Designing a minibinder against a MarR family regulator

A proline, its side chain closed into a rigid ring, marks one end of a helical site on the target, a MarR family transcriptional regulator from Burkholderiales. Facing it is a 77-residue minibinder that starts out using its first two helices for contact. Every complex described here is a computed model, and every effect on binding is predicted rather than measured.

Target sequence: MPPDDPLSAAPSATAQRELLYAMGQVHKQWRRIVDRLLSPLGLSQALWLPLLHLAHAPGAMRQKDLAQSLGLDSSSVVRLVDGLAAKGWITRVDDSDRRVKKIELTPEGQAQVQALRGLIEHERALVLHGLSADEIVQTHAVVQRLLARMQALDASPDTTDTDAAGAAPPGDTTPSGPA

Starting binder sequence: SNFKFTREKHIRLVLILLKVFKEYKFKSKEQQLEFVALFDEIDDAFNQRDYEKLKELIKELEEKFGENKELDDLVNE

Predicted starting complex, target first:
């Protein structure tokens, strides 16, 4: 627009600086909402998050894959698995390769997951209320592209060879940390 | 119907269903999974705010897994 104030930042420059921070805040707020929602069920985030990850698996899930999806080291995931097993929500599954440790939900674990999903689905609808279908679809598509880009950059540790990877170096966000 | 589909009622419904699952003496894994499937349908009816379907499904659950006063009281609020 012709009447640019030199002290005001262009809207696209502001969005570029703030986008990834804002996505982080959305994620944190959603986790807080779910935690409050499920606390009457006695389910802390340490319990409901692994249950949801197991529910998304198409069958028995490798314990190491669960650890990776949750960002846990091997000792932490062992304690988590032991805790879920002690509640009767998961069980070990035999694998032809005995080095592979797989776990799956029991019927009681599936009942717990059903309880979680029903409550979460309602809350998700409330959170998304007021967004158009187009906004939701476009946002999802953009977020998926960003995720794929970040995963590709993370898989290419030798940046001196990035011309083979085709990655663009600009777009690094300065963390907006002002309180 | 004047039944109100509130978050509080949804949580109470879920807690009752989990309690029934824990207390019922299932004869098989298949019967446990039948309950979970019915749980899913009840939850869907609640989320769709479909009171008549909710009542129908709760009646089916009680026919298969035993009457439950807490569940009856919740549905008739």
């Amino acid at each position: 627009m012709p009447p640019d104030d030199p002290l005001s930042a262009a809207p696209s420059a502001t969005a570029q600086r703030e986008l990834l921070y804002a996505m982080g805040q959305v994620h944190k707020q959603w986790r807080r909402i779910v935690d409050r929602l499920l606390s009457p069920l006695g389910l802390s985030q340490a319990l409901w998050l692994p249950l949801l990850h197991l529910a998304h698996a198409p069958g028995a899930m490798r314990q190491k894959d669960l650890a990776q999806s949750l960002g846990l080291d091997s000792s932490s995931v062992v304690r988590l698995v032991d805790g879920l097993a002690a509640k009767g929500w998961i069980t070990r599954v035999d694998d032809s390769d005995r080095r592979v440790k797989k776990i799956e939900l029991t019927p009681e674990g599936q009942a717990q997951v059903q309880a979680l999903r029903g409550l979460i689905e309602h809350e998700r609808a409330l959170v998304l209320h007021g967004l158009s279908a187009d906004e939701i679809v476009q946002t999802h598509a953009v977020v998926q592209r960003l995720l794929a880009r970040m995963q590709a950059l993370d898989a290419s540790p030798d940046t001196t060879d990035t011309d083979a990877a085709g990655a663009a170096p600009p777009g690094d966000t300065t963390p907006s940390g002002p309180a | 119907s004047n039944f109100k589909f509130t978050r509080e009622k949804h949580i109470r419904l879920v807690l009752i269903l989990l309690k029934v699952f824990k207390e019922y003496k299932f004869k098989s894994k298949e019967q446990q999974l039948e309950f979970v499937a019915l749980f899913d349908e009840i939850d869907d009816a609640f989320n769709q705010r479909d009171y008549e379907k909710l009542k129908e499904l709760i009646k089916e659950l009680e026919e298969k897994f035993g009457e439950n006063k807490e569940l009856d009281d919740l549905v008739n609020e």

Each design makes one mutation in the running best, which at first is the starting binder.

1. Problem: Is binding impaired by L18Q, in the binder's first helix? Solution: Yes, severely, the prediction says. Leucine rests against target A111, Q112 and A115, whereas with glutamine the binder cannot be placed reliably. A polar amide probably pays to shed its water in this largely nonpolar spot and gets little back. The binder keeps L18.

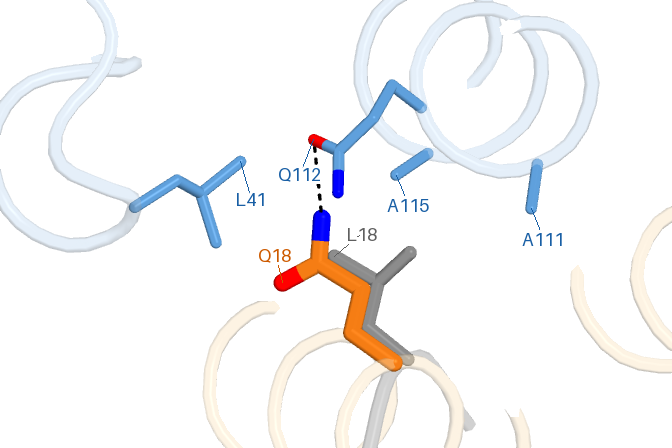
L18Q beside target L41, A111, Q112 and A115, with the old side chain gray, the new one orange and target residues blue. The close-ups each come from a single predicted structure, whose polar contacts are dashed; the discussion ignores those that don't recur across predictions.

2. Problem: Is Q32I, in the binder's second helix, worth making? Solution: Probably not; binding is predicted to fall sharply. Glutamine touches the target's proline, P107, and the isoleucine variant has no dependable bound arrangement. The position may need glutamine's polar tip or its flexible, slender shape. Q32 stays.

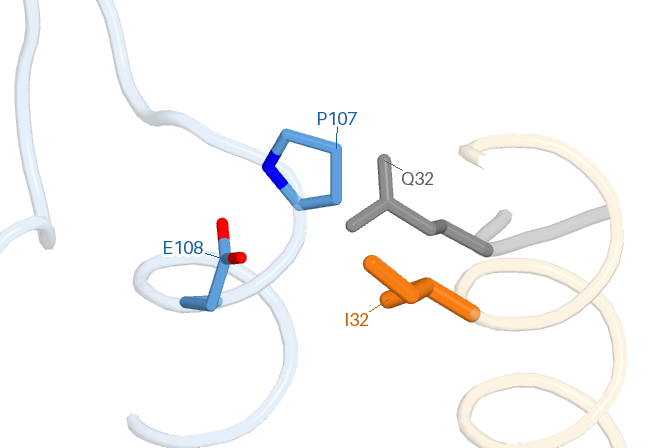
Q32I near target P107 and E108.

3. Problem: Does F39Y, in the second helix, give better affinity than the running best has? Solution: No, predicted affinity is much poorer. Both rings lie against target Q114 and A115, so the contacts alone do not explain the drop. Perhaps the added hydroxyl is buried without a hydrogen-bond partner. F39 is retained.

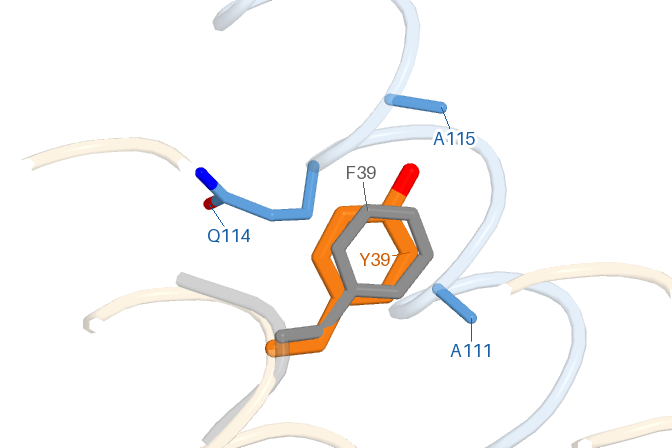
F39Y with target A111, Q114 and A115.

4. Problem: Is binding impaired by D40K, in the second helix? Solution: Not at all; it is predicted to improve. Aspartate touches target Q114 and hydrogen-bonds to it. Lysine keeps the contact without the bond, and binder L18 now reaches target L41. A positive charge may suit a stretch of binder that also carries D43 and D44 and lies near the target's acidic E121. The D40K design becomes the running best.

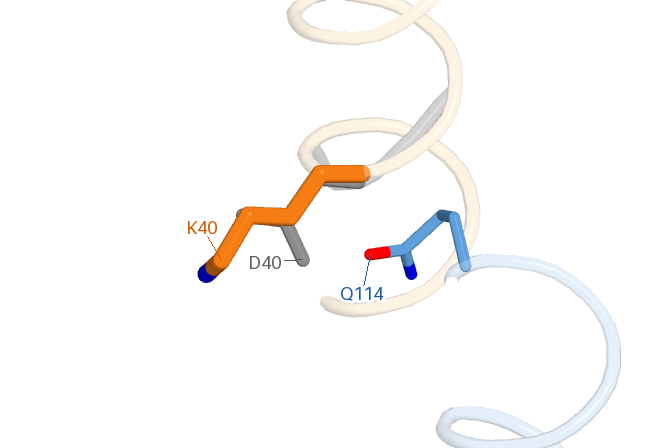
D40K beside target Q114.

5. Problem: Consider K40Y at the same position. Is it worth it? Solution: Probably not; weaker binding is predicted. Tyrosine meets target Q114 as lysine does, and binder D44 is no longer close to the like charge of target E121. That apparent relief is not enough, which fits the idea that lysine's positive charge is useful here. K40 is carried forward.

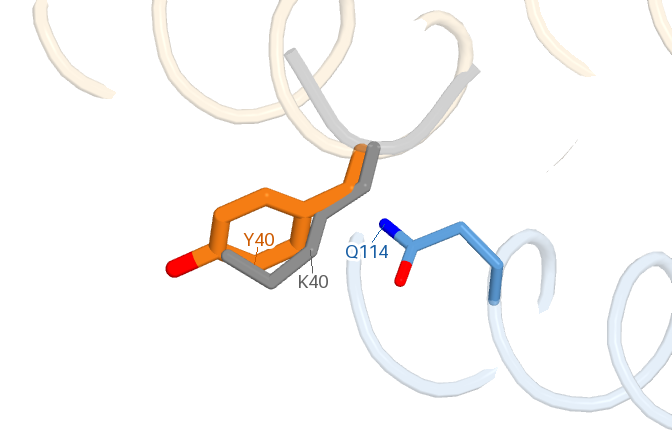
K40Y beside target Q114.

6. Problem: Does F21Y, in the first helix, improve on the affinity of the running best? Solution: No, modelled affinity is far lower. Tyrosine keeps phenylalanine's contacts with target P107, E108 and A111 and adds a hydrogen bond to the E108 backbone. However, binder V14 and L18 both lose touch with target L41. Accommodating the hydroxyl may shift the helix at the expense of nonpolar packing. F21 stays.

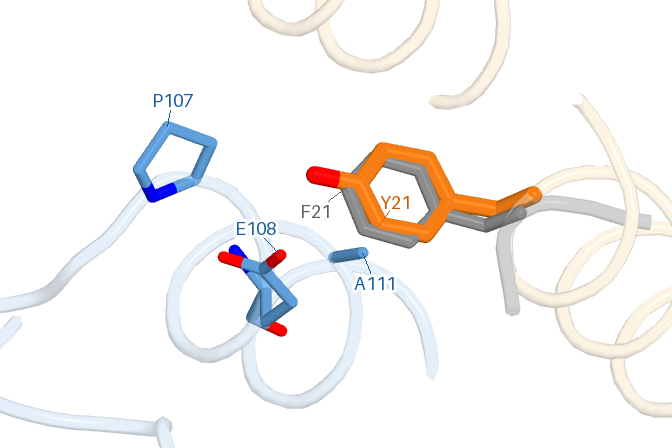
F21Y with target P107, E108 and A111.

7. Problem: Does binding suffer with Q32L, in the second helix? Solution: Yes, a large loss is predicted. Glutamine sits against target P107, but leucine yields no trustworthy model of the complex. Leucine is comfortable in helices, so isoleucine's branching near the backbone is unlikely to be the whole explanation for design 2. Both lack the amide. Q32 remains.

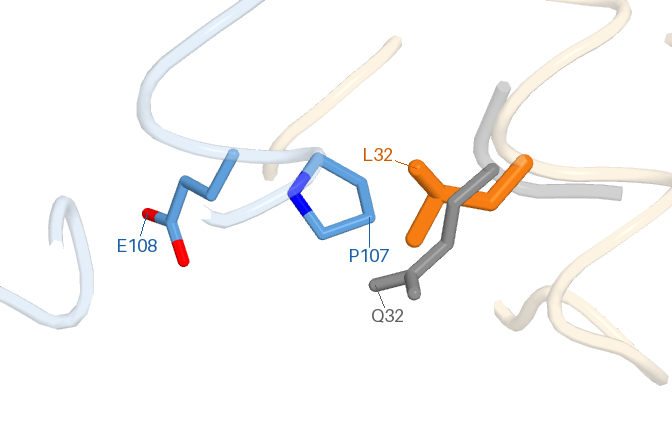
Q32L near target P107 and E108.

8. Problem: Would L18F, in the first helix, be worthwhile? Solution: Probably not; binding is expected to drop steeply. In the running best, leucine contacts target L41, A111, Q112 and A115. Phenylalanine gives up A111, while binder R7, I11 and V14 part from target L37, P40 and L41, respectively. The larger ring plausibly props the helix away from the surface. L18 is kept.

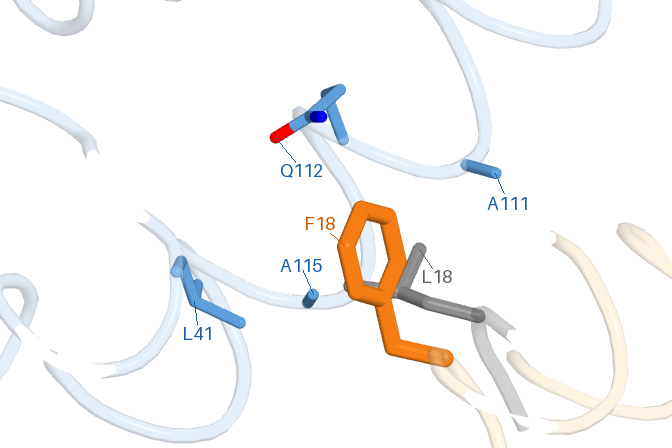
L18F among target L41, A111, Q112 and A115.

9. Problem: Does Q32Y, in the second helix, give better affinity than the running best has? Solution: No, computed affinity is much poorer. The binder's placement becomes too uncertain to say what replaces glutamine's contact with target P107. A polar group on a bulky ring is apparently no substitute for a flexible amide side chain. Q32 stays.

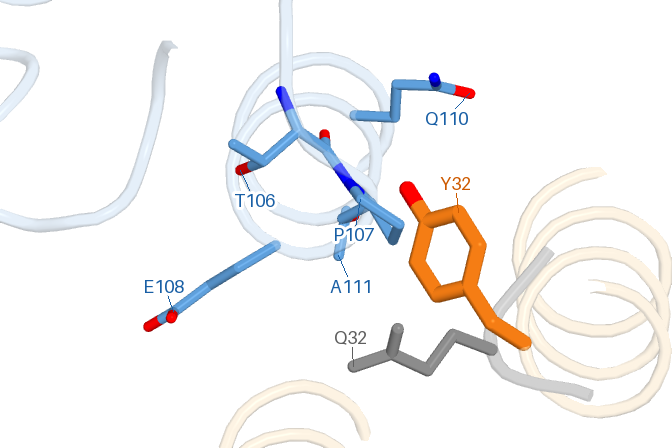
Q32Y laid onto the earlier design's pose, with target T106, P107, E108, Q110 and A111.

10. Problem: Is binding impaired by D43N, in the second helix? Solution: No, the prediction is that it is enhanced. Aspartate lies on target G118, close to the negative charge of target E121. Asparagine preserves the G118 contact, removes the like-charge pairing and hydrogen-bonds to the backbone of target Q114. Binder F39 also gains target A111. A neutral hydrogen-bond donor of similar size probably suits this spot on both counts. D43N joins D40K in the running best.

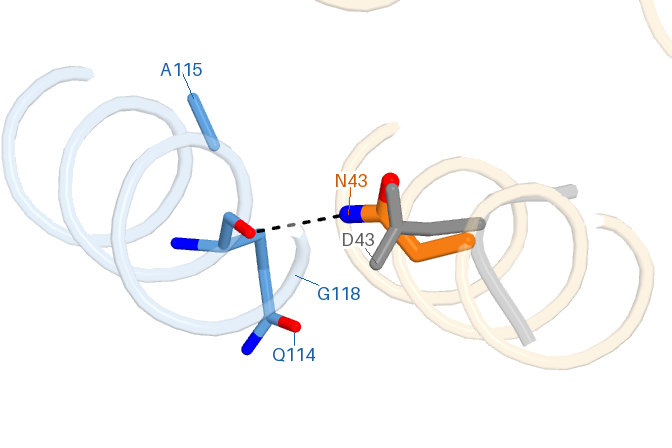
D43N with target Q114, A115 and G118.

11. Problem: Is Y51K, in the binder's third helix, worth making? Solution: Not for binding; little change is expected. Neither tyrosine nor lysine makes lasting contact with the target, so the added charge probably lies too far away to matter. The running best keeps Y51.

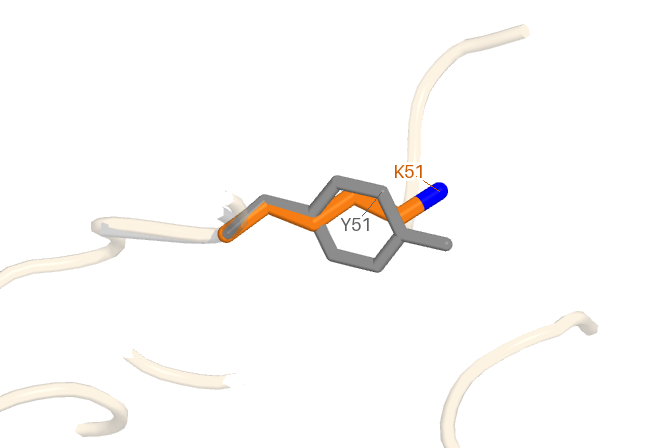
Y51K, with no target residue close enough to be drawn.

12. Problem: Does K29R, in the second helix, raise affinity above that of the running best? Solution: No, predicted affinity is about equal. Lysine and arginine are both long and positively charged, and each leans on target P107. Arginine's broader tip finds no additional partner, and K29 stays.

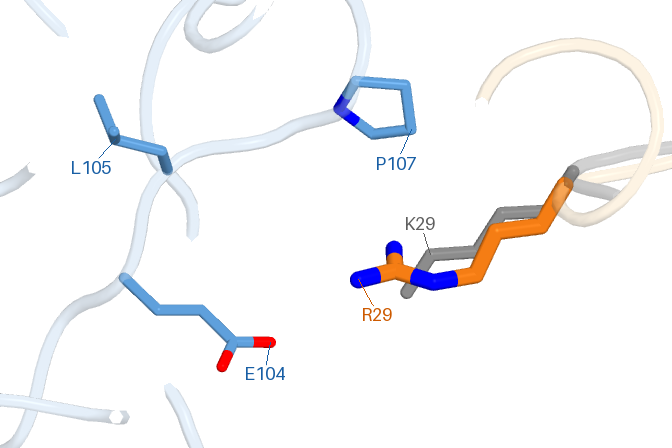
K29R near target E104, L105 and P107.

13. Problem: Is binding impaired by Y51R, in the third helix? Solution: No, it is predicted to be roughly preserved. Like tyrosine and lysine, arginine forms no consistent contact with the target, which again suggests a position outside the interface. Y51 is retained.

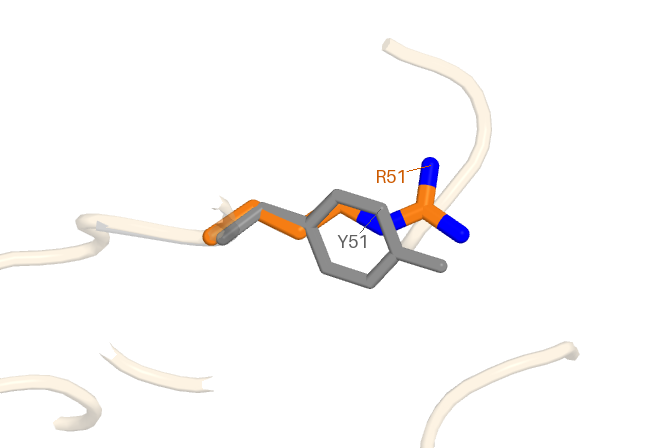
Y51R, with no target residue near enough to show.

14. Problem: Consider H10M, in the first helix. Is it worth it? Solution: Probably, yes. A gain in binding is predicted. Histidine touches target G118 and L119 in the running best, and methionine holds both while reaching target H122. That residue also gains a hydrogen bond with the backbone of binder F5 and a contact with binder F46. The flexible, nonpolar chain seems to let this end of the interface close more snugly. H10M enters the running best.

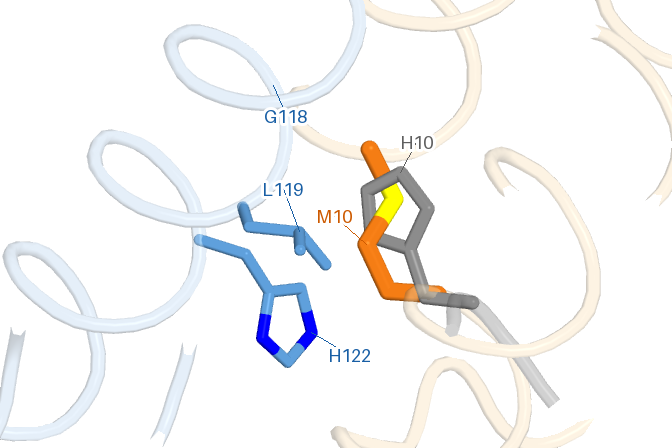
H10M with target G118, L119 and H122.

15. Problem: Does R49H, in a binder loop, give better affinity than the running best has? Solution: No, modelled affinity is much the same. Neither arginine nor the shorter, mostly neutral histidine engages the target persistently, so there seems little to gain or lose. R49 stays.

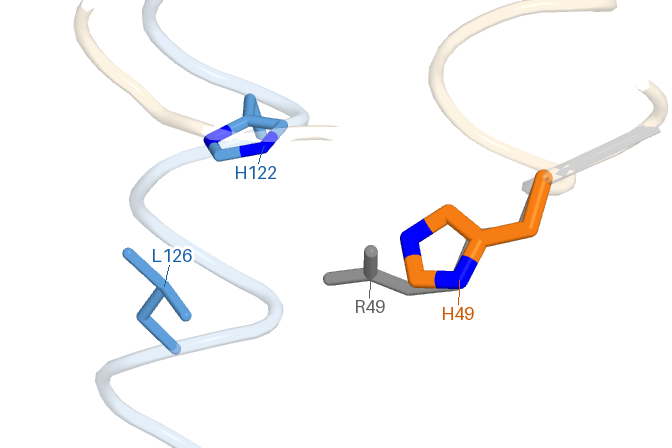
R49H with target H122 and L126.

16. Problem: Does R49S, in the same loop, weaken binding? Solution: No, binding is expected to hold about level. Serine removes arginine's charge and most of its length, but neither residue has a stable partner on the target. The running best is unchanged.

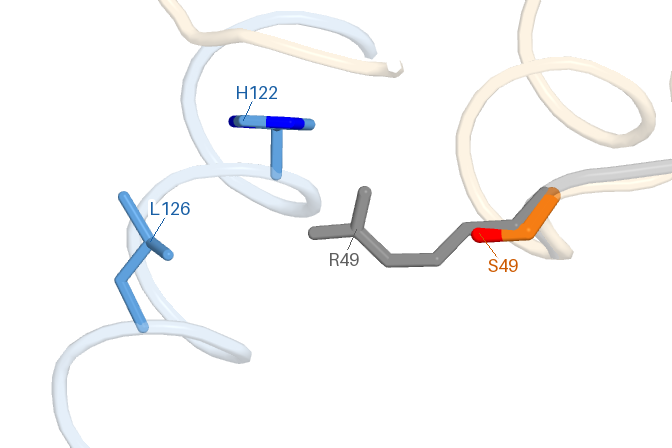
R49S with target H122 and L126.

17. Problem: Would K29A, in the second helix, be worthwhile? Solution: Not for binding; essentially no change is predicted. Alanine gives up lysine's contact with target P107 at no evident cost. Together with K29R, this suggests that the contact contributes little. K29 is kept.

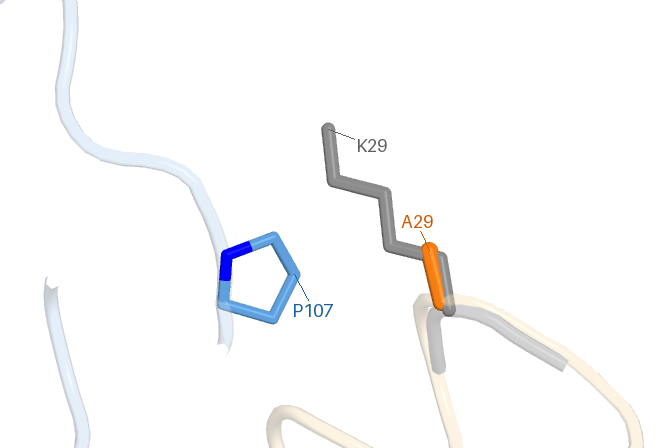
K29A beside target P107.

The best design overall is design 14, which combines H10M, D40K and D43N. Its interface is modelled with confidence, and it is predicted to bind far better than the starting binder.

Final binder sequence: SNFKFTREKMIRLVLILLKVFKEYKFKSKEQQLEFVALFKEINDAFNQRDYEKLKELIKELEEKFGENKELDDLVNE

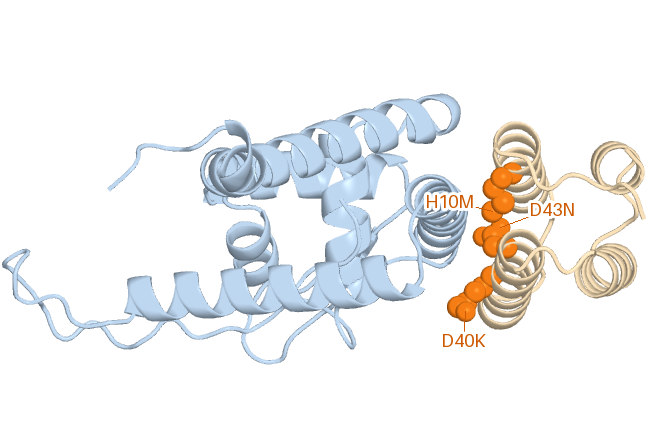
The whole final complex, with the target pale blue, the binder pale orange and the side chains changed by H10M, D40K and D43N as orange spheres.

Against this target, the predictions favor a closely fitted nonpolar face. In the binder's first helix, that means leucine at 18 against target L41, A111, Q112 and A115, phenylalanine at 21 beside target P107, and methionine at 10 reaching target H122. Phenylalanine at 39 covers target A111, Q114 and A115 from the second helix. Binder I11, V14, L15, L33 and V36 extend this face, and binder R7 forms a salt bridge with target E123, although no mutation tests these residues.

Alongside that face, the predictions favor particular polar side chains on the binder: glutamine at 32 against target P107, lysine at 40 against target Q114, and asparagine at 43 bonding to the Q114 backbone. Binder positions 29, 49 and 51 appear indifferent to the replacements tried.

The predictions disfavor aspartate at binder positions 40 and 43, glutamine or phenylalanine at 18, tyrosine at 21, 39 or 40, and isoleucine, leucine or tyrosine at 32. They also favor judging a hydrogen bond by what happens around it: F21Y gains one while predicted binding falls sharply, and D40K loses one while predicted binding improves.